Designing a minibinder against a rhodanese-related sulfurtransferase

The target, from Gammaproteobacteria: MHSTVVRPKPATSAEALAHFQRLMAFETDCWDVHYALNHNLQDFVLLDVRSLDTAKKGYIAGATLLPYPTINETTLSSYPDDTVFVVYCAGPHCNATEKAAVKLARLGRAVKKMIGGVTGWIDEGFELISDV

The 86-residue starting binder: VSAQERQLVARSIARILSRLFYYIRELVRLPGGRRPAVRRARAFLLPQVAENIRYLERQPGVDPERAARALARLRRYRRRLRAWRN

Folding the sequences together gives this model.
Amino acid sequence: MHSTVVRPKPATSAEALAHFQRLMAFETDCWDVHYALNHNLQDFVLLDVRSLDTAKKGYIAGATLLPYPTINETTLSSYPDDTVFVVYCAGPHCNATEKAAVKLARLGRAVKKMIGGVTGWIDEGFELISDV
Amino acid sequence: VSAQERQLVARSIARILSRLFYYIRELVRLPGGRRPAVRRARAFLLPQVAENIRYLERQPGVDPERAARALARLRRYRRRLRAWRN
């Protein structure tokens, strides 16, 4: 008799290793992004995927404001095919980064999520700029 | 500890702290003050903050400057949660 803890059976050890190591491929964080921006190492396009009205009140310097509903072949056409996108939204409560990442991935684009979003940026003590 | 393991640990800590700090900020912004549900949430969060302080103090794989900044913020939030009786 097997408990529902071990049923379904776990993945193989190799599958589990690959899966749990994939966080490095899917995500980055505010510290690493800030470091790259401030050391001339920006080899990615940083996207604020919130609404324009929200983003203009405070966003990361060096980010492009591109609301996730507007992501499509046309809005991405100016970016080389090998562009790596990093997406962020308001914070851990916001799923706009996942929606943006799905759109970018379906269009064949490389994408990572910056965990923490704007609230994580502020928590690290990093500044925002505004278009006011 | 390999560079990859340190980076994985740092990302895990960033994810945990991002969510913890979000809930603390939302808790302290609630109007009306001292509702029983808010008081219970604060009582739950204080041990979580304390545990994260102890954990981070013992993490040799995290960049020292990054750890110091995180600890300072955790300690600041602990003070705010302890003082929030109004």
């Amino acid at each position: 008799m097997h408990s529902t803890v071990v049923r379904p059976k776990p993945a193989t050890s190799a599958e589990a290793l690959a899966h749990f190591q994939r966080l490095m491929a899917f995500e980055t964080d505010c510290w690493d992004v800030h470091y790259a921006l401030n050391h001339n190492l920006q080899d990615f396009v940083l996207l604020d995927v919130r609404s324009l009205d929200t983003a203009k009140k405070g966003y990361i310097a060096g980010a492009t404001l591109l609301p996730y509903p507007t992501i499509n072949e046309t809005t991405l056409s100016s970016y080389p095919d090998d562009t790596v996108f990093v997406v962020y939204c308001a914070g851990p409560h916001c799923n706009a980064t996942e929606k943006a990442a799905v759109k970018l991935a379906r269009l064949g684009r490389a994408v990572k999520k910056m965990i923490g979003g704007v609230t994580g940026w502020i928590d690290e003590g990093f500044e925002l700029i505004s278009d006011v | 500890v390999s560079a990859q393991e340190r980076q994985l640990v740092a990302r895990s800590i960033a994810r945990i702290l991002s969510r913890l700090f979000y809930y603390i900020r939302e808790l302290v912004r609630l109007p009306g003050g001292r509702r029983p549900a808010v008081r219970r949430a604060r009582a739950f969060l204080l041990p979580q903050v304390a545990e994260n302080i102890r954990y981070l103090e013992r993490q040799p794989g995290v960049d020292p400057e990054r750890a110091a900044r995180a600890l300072a913020r955790l300690r600041r939030y602990r003070r705010r949660l302890r003082a929030w009786r109004n």

The target site combines acidic residues (Glu27, Asp29, Asp32, Asp123, Glu124) with nonpolar surfaces at Met24, Trp31, Pro92 and Ile115. The binder meets it with helix 1 and helix 3, which supplies the contacts from position 65 onward. All structures and binding effects here are computed, not measured. Each trial mutates the current lead, initially the starting binder. Mutated residues are the binder's, and their partners are the target's.

Problem 1. Gln7 touches Met24, Arg15 pairs with Glu27, and Arg19 rests on Pro92. What does Gln7Phe + Arg15Phe + Arg19Phe do?

Solution. The calculation strongly disfavors it and finds no reliable binding mode. Rigid rings may fit poorly where flexible chains lay, and phenylalanine cannot form a salt bridge.

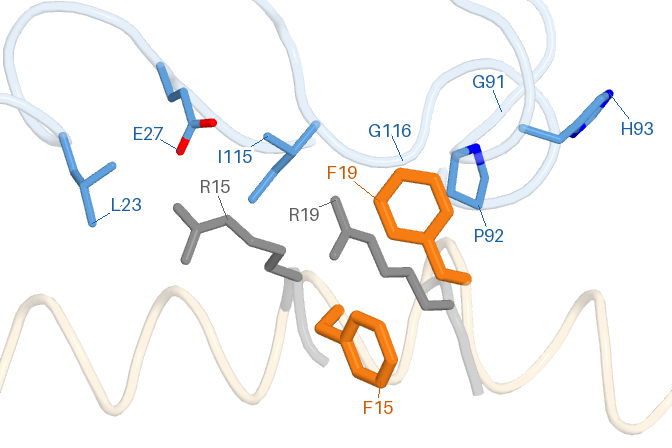
Arg19Phe and Arg15Phe overlaid on the earlier pose near Glu27 and Pro92, with old side chains gray, new ones orange and target residues blue. Only one of the repeated predictions is pictured each time, with dashes for its possible hydrogen bonds; the text follows the consensus of the predictions, so the two can differ.

Problem 2. Gln7 meets Met24, Glu65 and Arg66 lie against Trp31, and Arg66 pairs with Asp29. How does Gln7Ile + Glu65Gly + Arg66Tyr fare?

Solution. It is strongly disfavored, and its placement is uncertain. A charge pair is removed, and glycine may loosen helix 3.

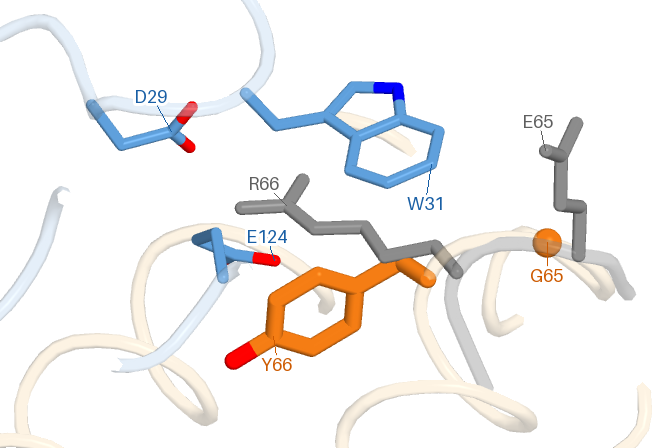
Arg66Tyr and Glu65Gly overlaid on the earlier pose near Asp29 and Trp31.

Problem 3. Ala14 touches Asp29, Phe21 touches Asp123, and Glu65 touches Trp31. What follows from Ala14Ile + Phe21Leu + Glu65Ser?

Solution. The calculation strongly disfavors the set and cannot dock it convincingly. Isoleucine may crowd Asp29, while the other replacements offer less surface.

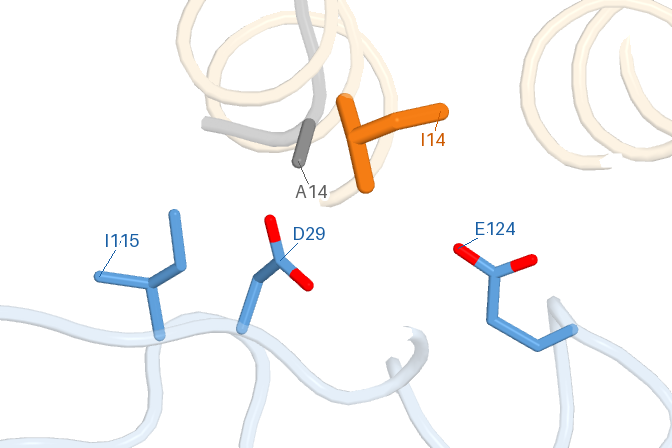
Ala14Ile overlaid on the earlier pose near Asp29 and Ile115.

Problem 4. Arg15 pairs with Glu27, Arg66 meets Asp29 and Trp31, and Arg73 hydrogen-bonds to the Asp123 backbone. What about Arg15Val + Arg66Ala + Arg73Leu?

Solution. This is strongly disfavored, with no dependable pose. Stripping positive charge probably suits an acidic site badly.

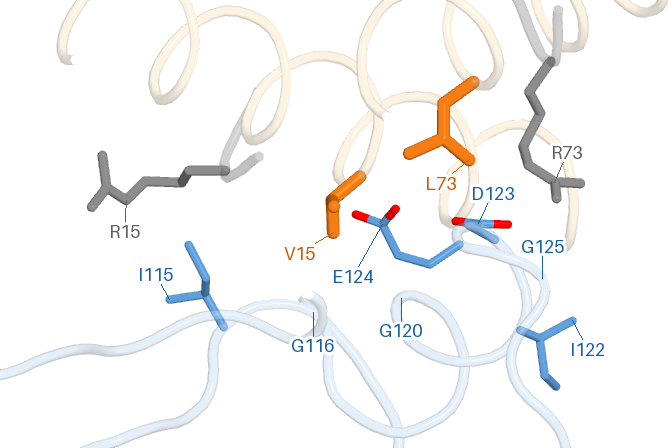
Arg73Leu and Arg15Val overlaid on the earlier pose near Ile115, Asp123 and Glu124.

Problem 5. Ala14, Arg15 and Phe21 contact Asp29, Glu27 and Asp123, respectively. Does Ala14Leu + Arg15Tyr + Phe21Arg help?

Solution. The calculation strongly disfavors it, leaving the complex unresolved. A new arginine near Asp123 apparently cannot offset lost charge at 15, added bulk at 14 or the missing ring.

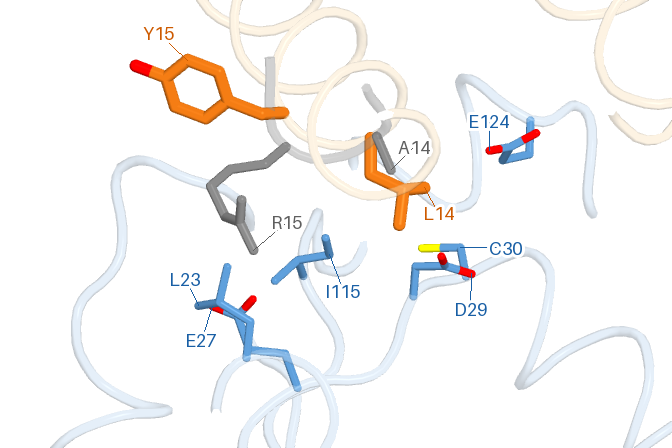
Ala14Leu and Arg15Tyr overlaid on the earlier pose near Glu27 and Asp29.

Problem 6. Gln7 lies against Met24. What does Gln7Asn do alone?

Solution. It is strongly disfavored, and no clear pose emerges. Asparagine keeps the amide but is one carbon shorter, suggesting that reach matters here.

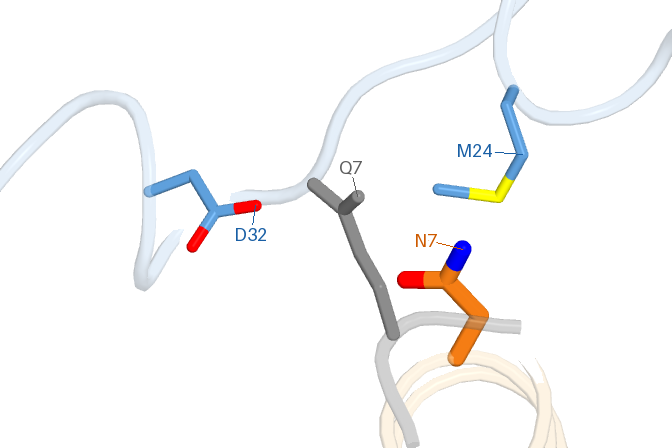
Gln7Asn overlaid on the earlier pose near Met24 and Asp32.

Problem 7. Ala10 grazes Asp29, Arg19 touches Pro92, and Glu65 touches Trp31. How does Ala10Val + Arg19Lys + Glu65Gln compare?

Solution. The calculation strongly disfavors it and cannot place the binder securely. The contacts do not explain so large a response to modest changes.

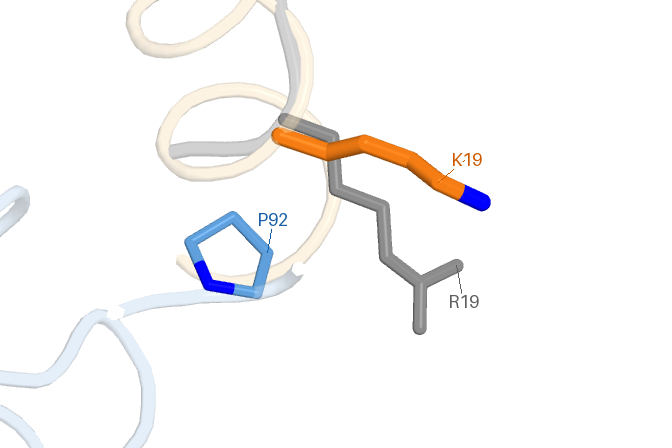
Arg19Lys beside target Pro92.

Problem 8. Arg19 rests on Pro92, Arg25 pairs with Asp123, and Arg69 meets Trp31 and the Glu124 backbone. What happens with Arg19Leu + Arg25His + Arg69Tyr?

Solution. It too is strongly disfavored, without a trustworthy pose. Lost charge or crowding beside Trp31 could contribute.

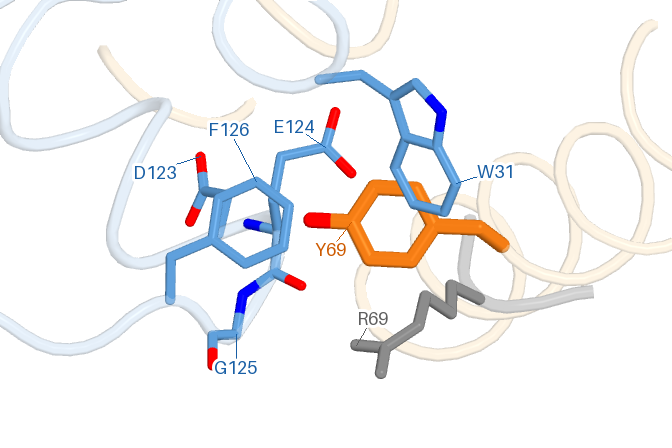
Arg69Tyr overlaid on the earlier pose near Trp31 and Glu124.

Problem 9. Arg25 pairs with Asp123, while Arg29 and Pro47 (helix 2) make no lasting target contact. What does Arg25Gln + Arg29Ala + Pro47Ala do?

Solution. The calculation favors it, and it becomes the current lead. No new side chain steadily touches the target, and Arg73 loses its backbone hydrogen bond. However, Arg15 gains Ile115, Phe21 gains Thr119, and Arg66 pairs with Asp32. Replacing proline may steady helix 2, but no single mutation can be credited.

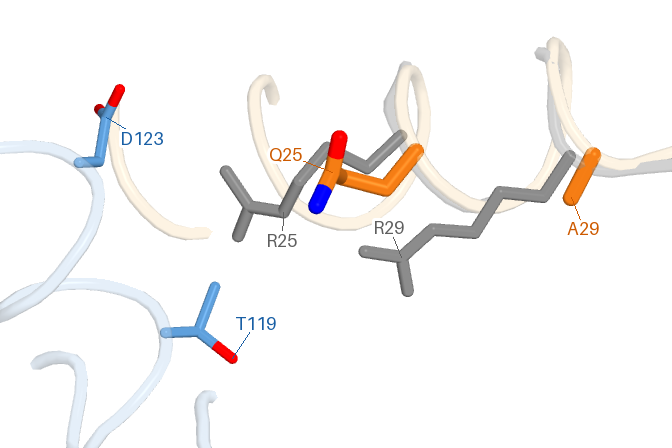
Arg25Gln and Arg29Ala with target Thr119 and Asp123.

Problem 10. Arg11 pairs with Asp29 and Asp32 and hydrogen-bonds to the Glu27 backbone. Arg69 meets Trp31 and Glu124, and Arg73 bridges Asp123 and Glu124. What about Arg11Lys + Arg69Phe + Arg73Lys?

Solution. The set is strongly disfavored, its binding mode unsettled. Lysine keeps the charge but probably cannot span several partners as arginine's broad guanidinium group does.

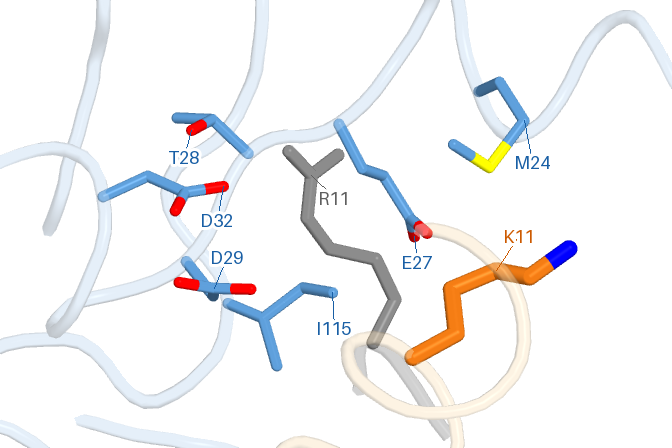
Arg11Lys overlaid on the earlier pose near Glu27, Asp29 and Asp32.

Problem 11. Ala14 skims Asp29 and Ile115, Arg19 touches Pro92, and Arg69 meets Trp31 and Glu124. How does Ala14Leu + Arg19Met + Arg69Asn fare?

Solution. The calculation strongly disfavors it and yields no credible complex. Crowding at 14 is one possibility, though nothing isolates it.

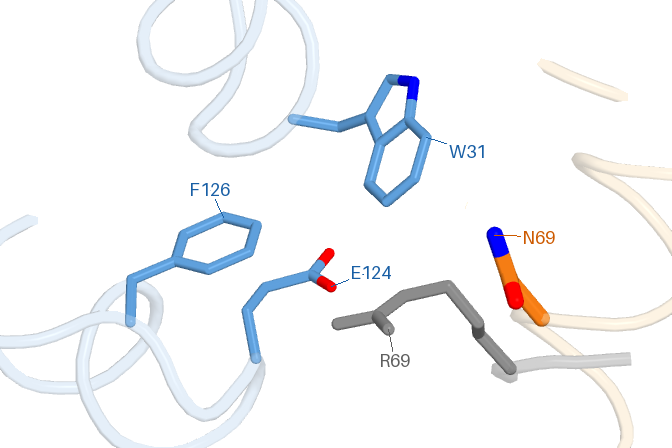
Arg69Asn overlaid on the earlier pose near Trp31 and Glu124.

Problem 12. Ala10 only brushes Asp29. Does Ala10Pro matter?

Solution. It is disfavored, and the pose becomes uncertain. Proline lacks a backbone amide hydrogen and likely distorts helix 1 beside Arg11.

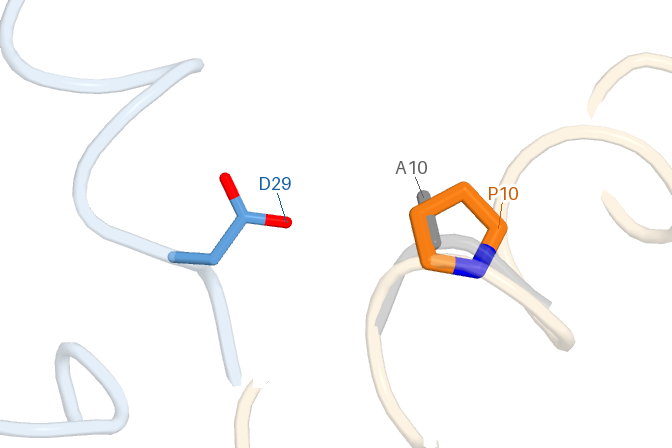
Ala10Pro beside target Asp29.

Problem 13. Arg15 pairs with Glu27 and leans on Ile115. What does Arg15Glu do?

Solution. The calculation disfavors it and finds no firm placement. Reversing the charge presumably turns attraction to Glu27 into repulsion.

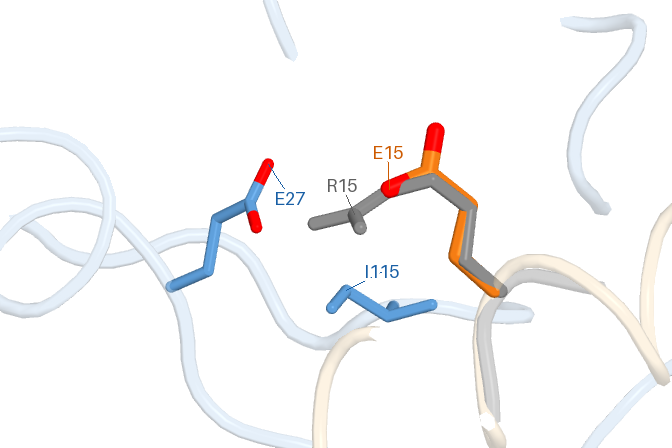
Arg15Glu with target Glu27 and Ile115.

Problem 14. Ser18 makes glancing contact with Pro92, Ile115, Gly116, Thr119 and Gly120. What follows from Ser18Tyr?

Solution. It is strongly favored and becomes the current lead. Tyr18 nestles against Cys30, Ile115, Gly116, Gly120 and Glu124, hydrogen-bonding to Glu124 and the Cys30 backbone. Elsewhere, binder Arg11 is no longer close to the like-charged target Lys112, and binder Arg76 loses a salt bridge to Asp123. The glycines probably leave a hollow that the ring fills while its hydroxyl finds polar partners.

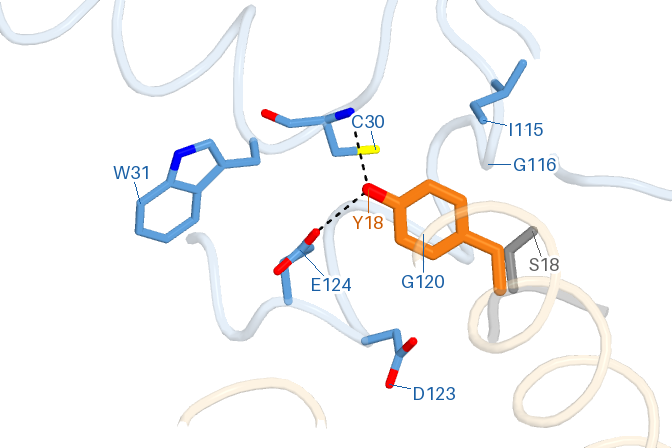
Ser18Tyr with target Cys30, Ile115, Gly116, Gly120 and Glu124.

Problem 15. Leu17 grazes Asp123, Tyr22 covers Pro92 and His93, and Arg66 meets Asp29, Asp32 and Trp31. How does Leu17Val + Tyr22Lys + Arg66Tyr compare?

Solution. The calculation strongly disfavors it, with no convincing pose. Giving up both aromatic packing and salt bridges is the likely cost.

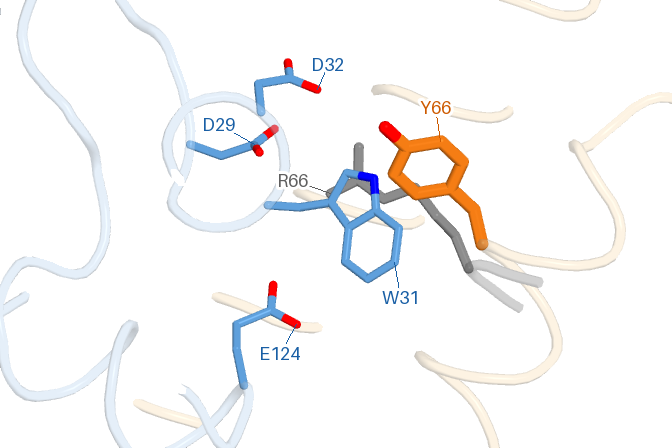
Arg66Tyr overlaid on the earlier pose near Asp29, Trp31 and Asp32.

Problem 16. Arg11 pairs with Asp29 and Asp32, Leu17 skims Asp123, and Arg73 pairs with Asp123 and Glu124. What about Arg11Asn + Leu17Met + Arg73Asn?

Solution. This is strongly disfavored and cannot be positioned reliably. Short, neutral asparagines probably leave both acidic clusters poorly matched.

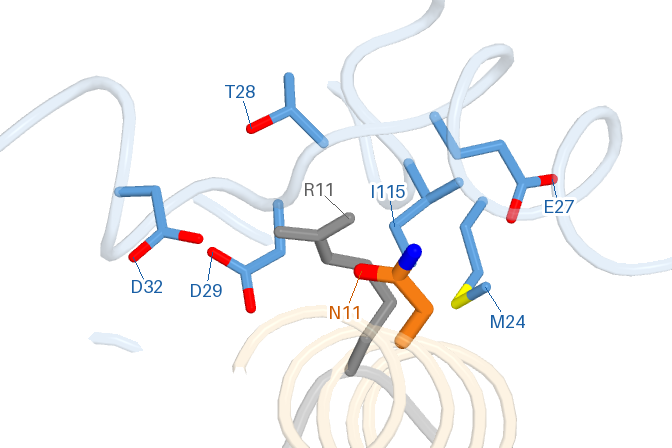
Arg11Asn with target Glu27, Asp29 and Asp32.

Problem 17. Arg11 and Arg73 hold those same salt bridges, and Ala14 brushes Asp29. What does Arg11Lys + Ala14Asn + Arg73His do?

Solution. The calculation strongly disfavors it. Lys11 keeps only Thr28 and Asp32, and His73 scarcely reaches Asp123 and Glu124. Asn14 hydrogen-bonds to Asp29, binder Gln4 gains Met24, and Arg76 regains Asp123, but these apparently cannot replace the arginine networks.

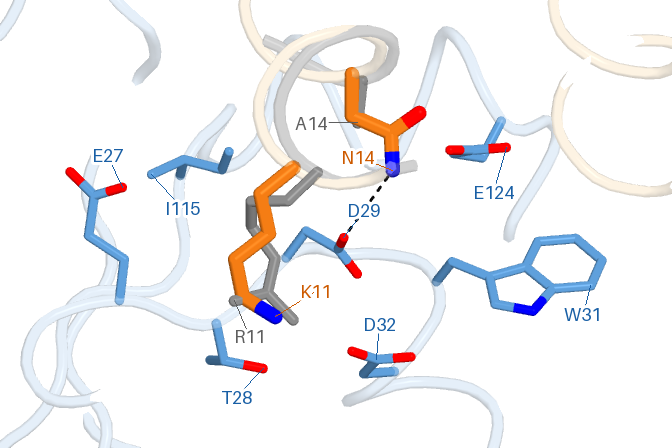
Arg11Lys and Ala14Asn with target Thr28, Asp29 and Asp32.

Problem 18. Gln7 and Leu8 touch Met24, and Gln7 now hydrogen-bonds to Asp32. Arg69 meets Trp31 and Glu124. How does Gln7Arg + Leu8Met + Arg69Ser fare?

Solution. It is favored and becomes the current lead. Arg7 forms a salt bridge with Asp32 and, like Met8, touches Met24. Ser69 keeps Trp31 but gives up Glu124. The new charge pair may outweigh that loss, although the mutations are not tested separately.

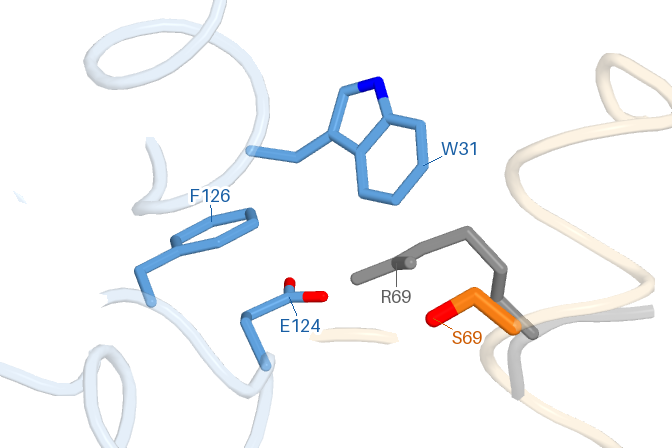
Arg69Ser with target Trp31 and Glu124.

The best design, strongly favored over the start and with a confidently predicted interface, carries Gln7Arg + Leu8Met + Ser18Tyr + Arg25Gln + Arg29Ala + Pro47Ala + Arg69Ser: VSAQERRMVARSIARILYRLFYYIQELVALPGGRRPAVRRARAFLLAQVAENIRYLERQPGVDPERAASALARLRRYRRRLRAWRN

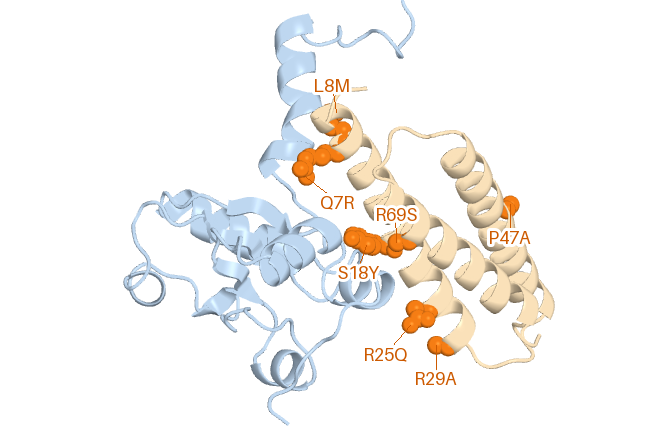
The final complex, with the target pale blue, the binder pale orange and mutated side chains as orange spheres.

For this target, the predictions favor a tyrosine at binder position 18, the clearest single gain, flanked by arginines facing acids: 7, 11, 15 and 66 toward Glu27, Asp29 and Asp32, and 73 toward Asp123 and Glu124. Long side chains at 7 and 8 cover Met24. The favored design also keeps Phe21 against Thr119, Ile122 and Asp123, Arg19 and Tyr22 against Pro92, Glu65 against Trp31, and Tyr77 hydrogen-bonded to Asp123. Arginine is dispensable at 25 and 69 in the favored combinations.

The predictions argue against shortening Gln7, proline at 10 and negative charge at 15. Enlarging Ala14 and replacing Arg11, Arg66 or Arg73 also look unfavorable, though that evidence comes only from combined mutations.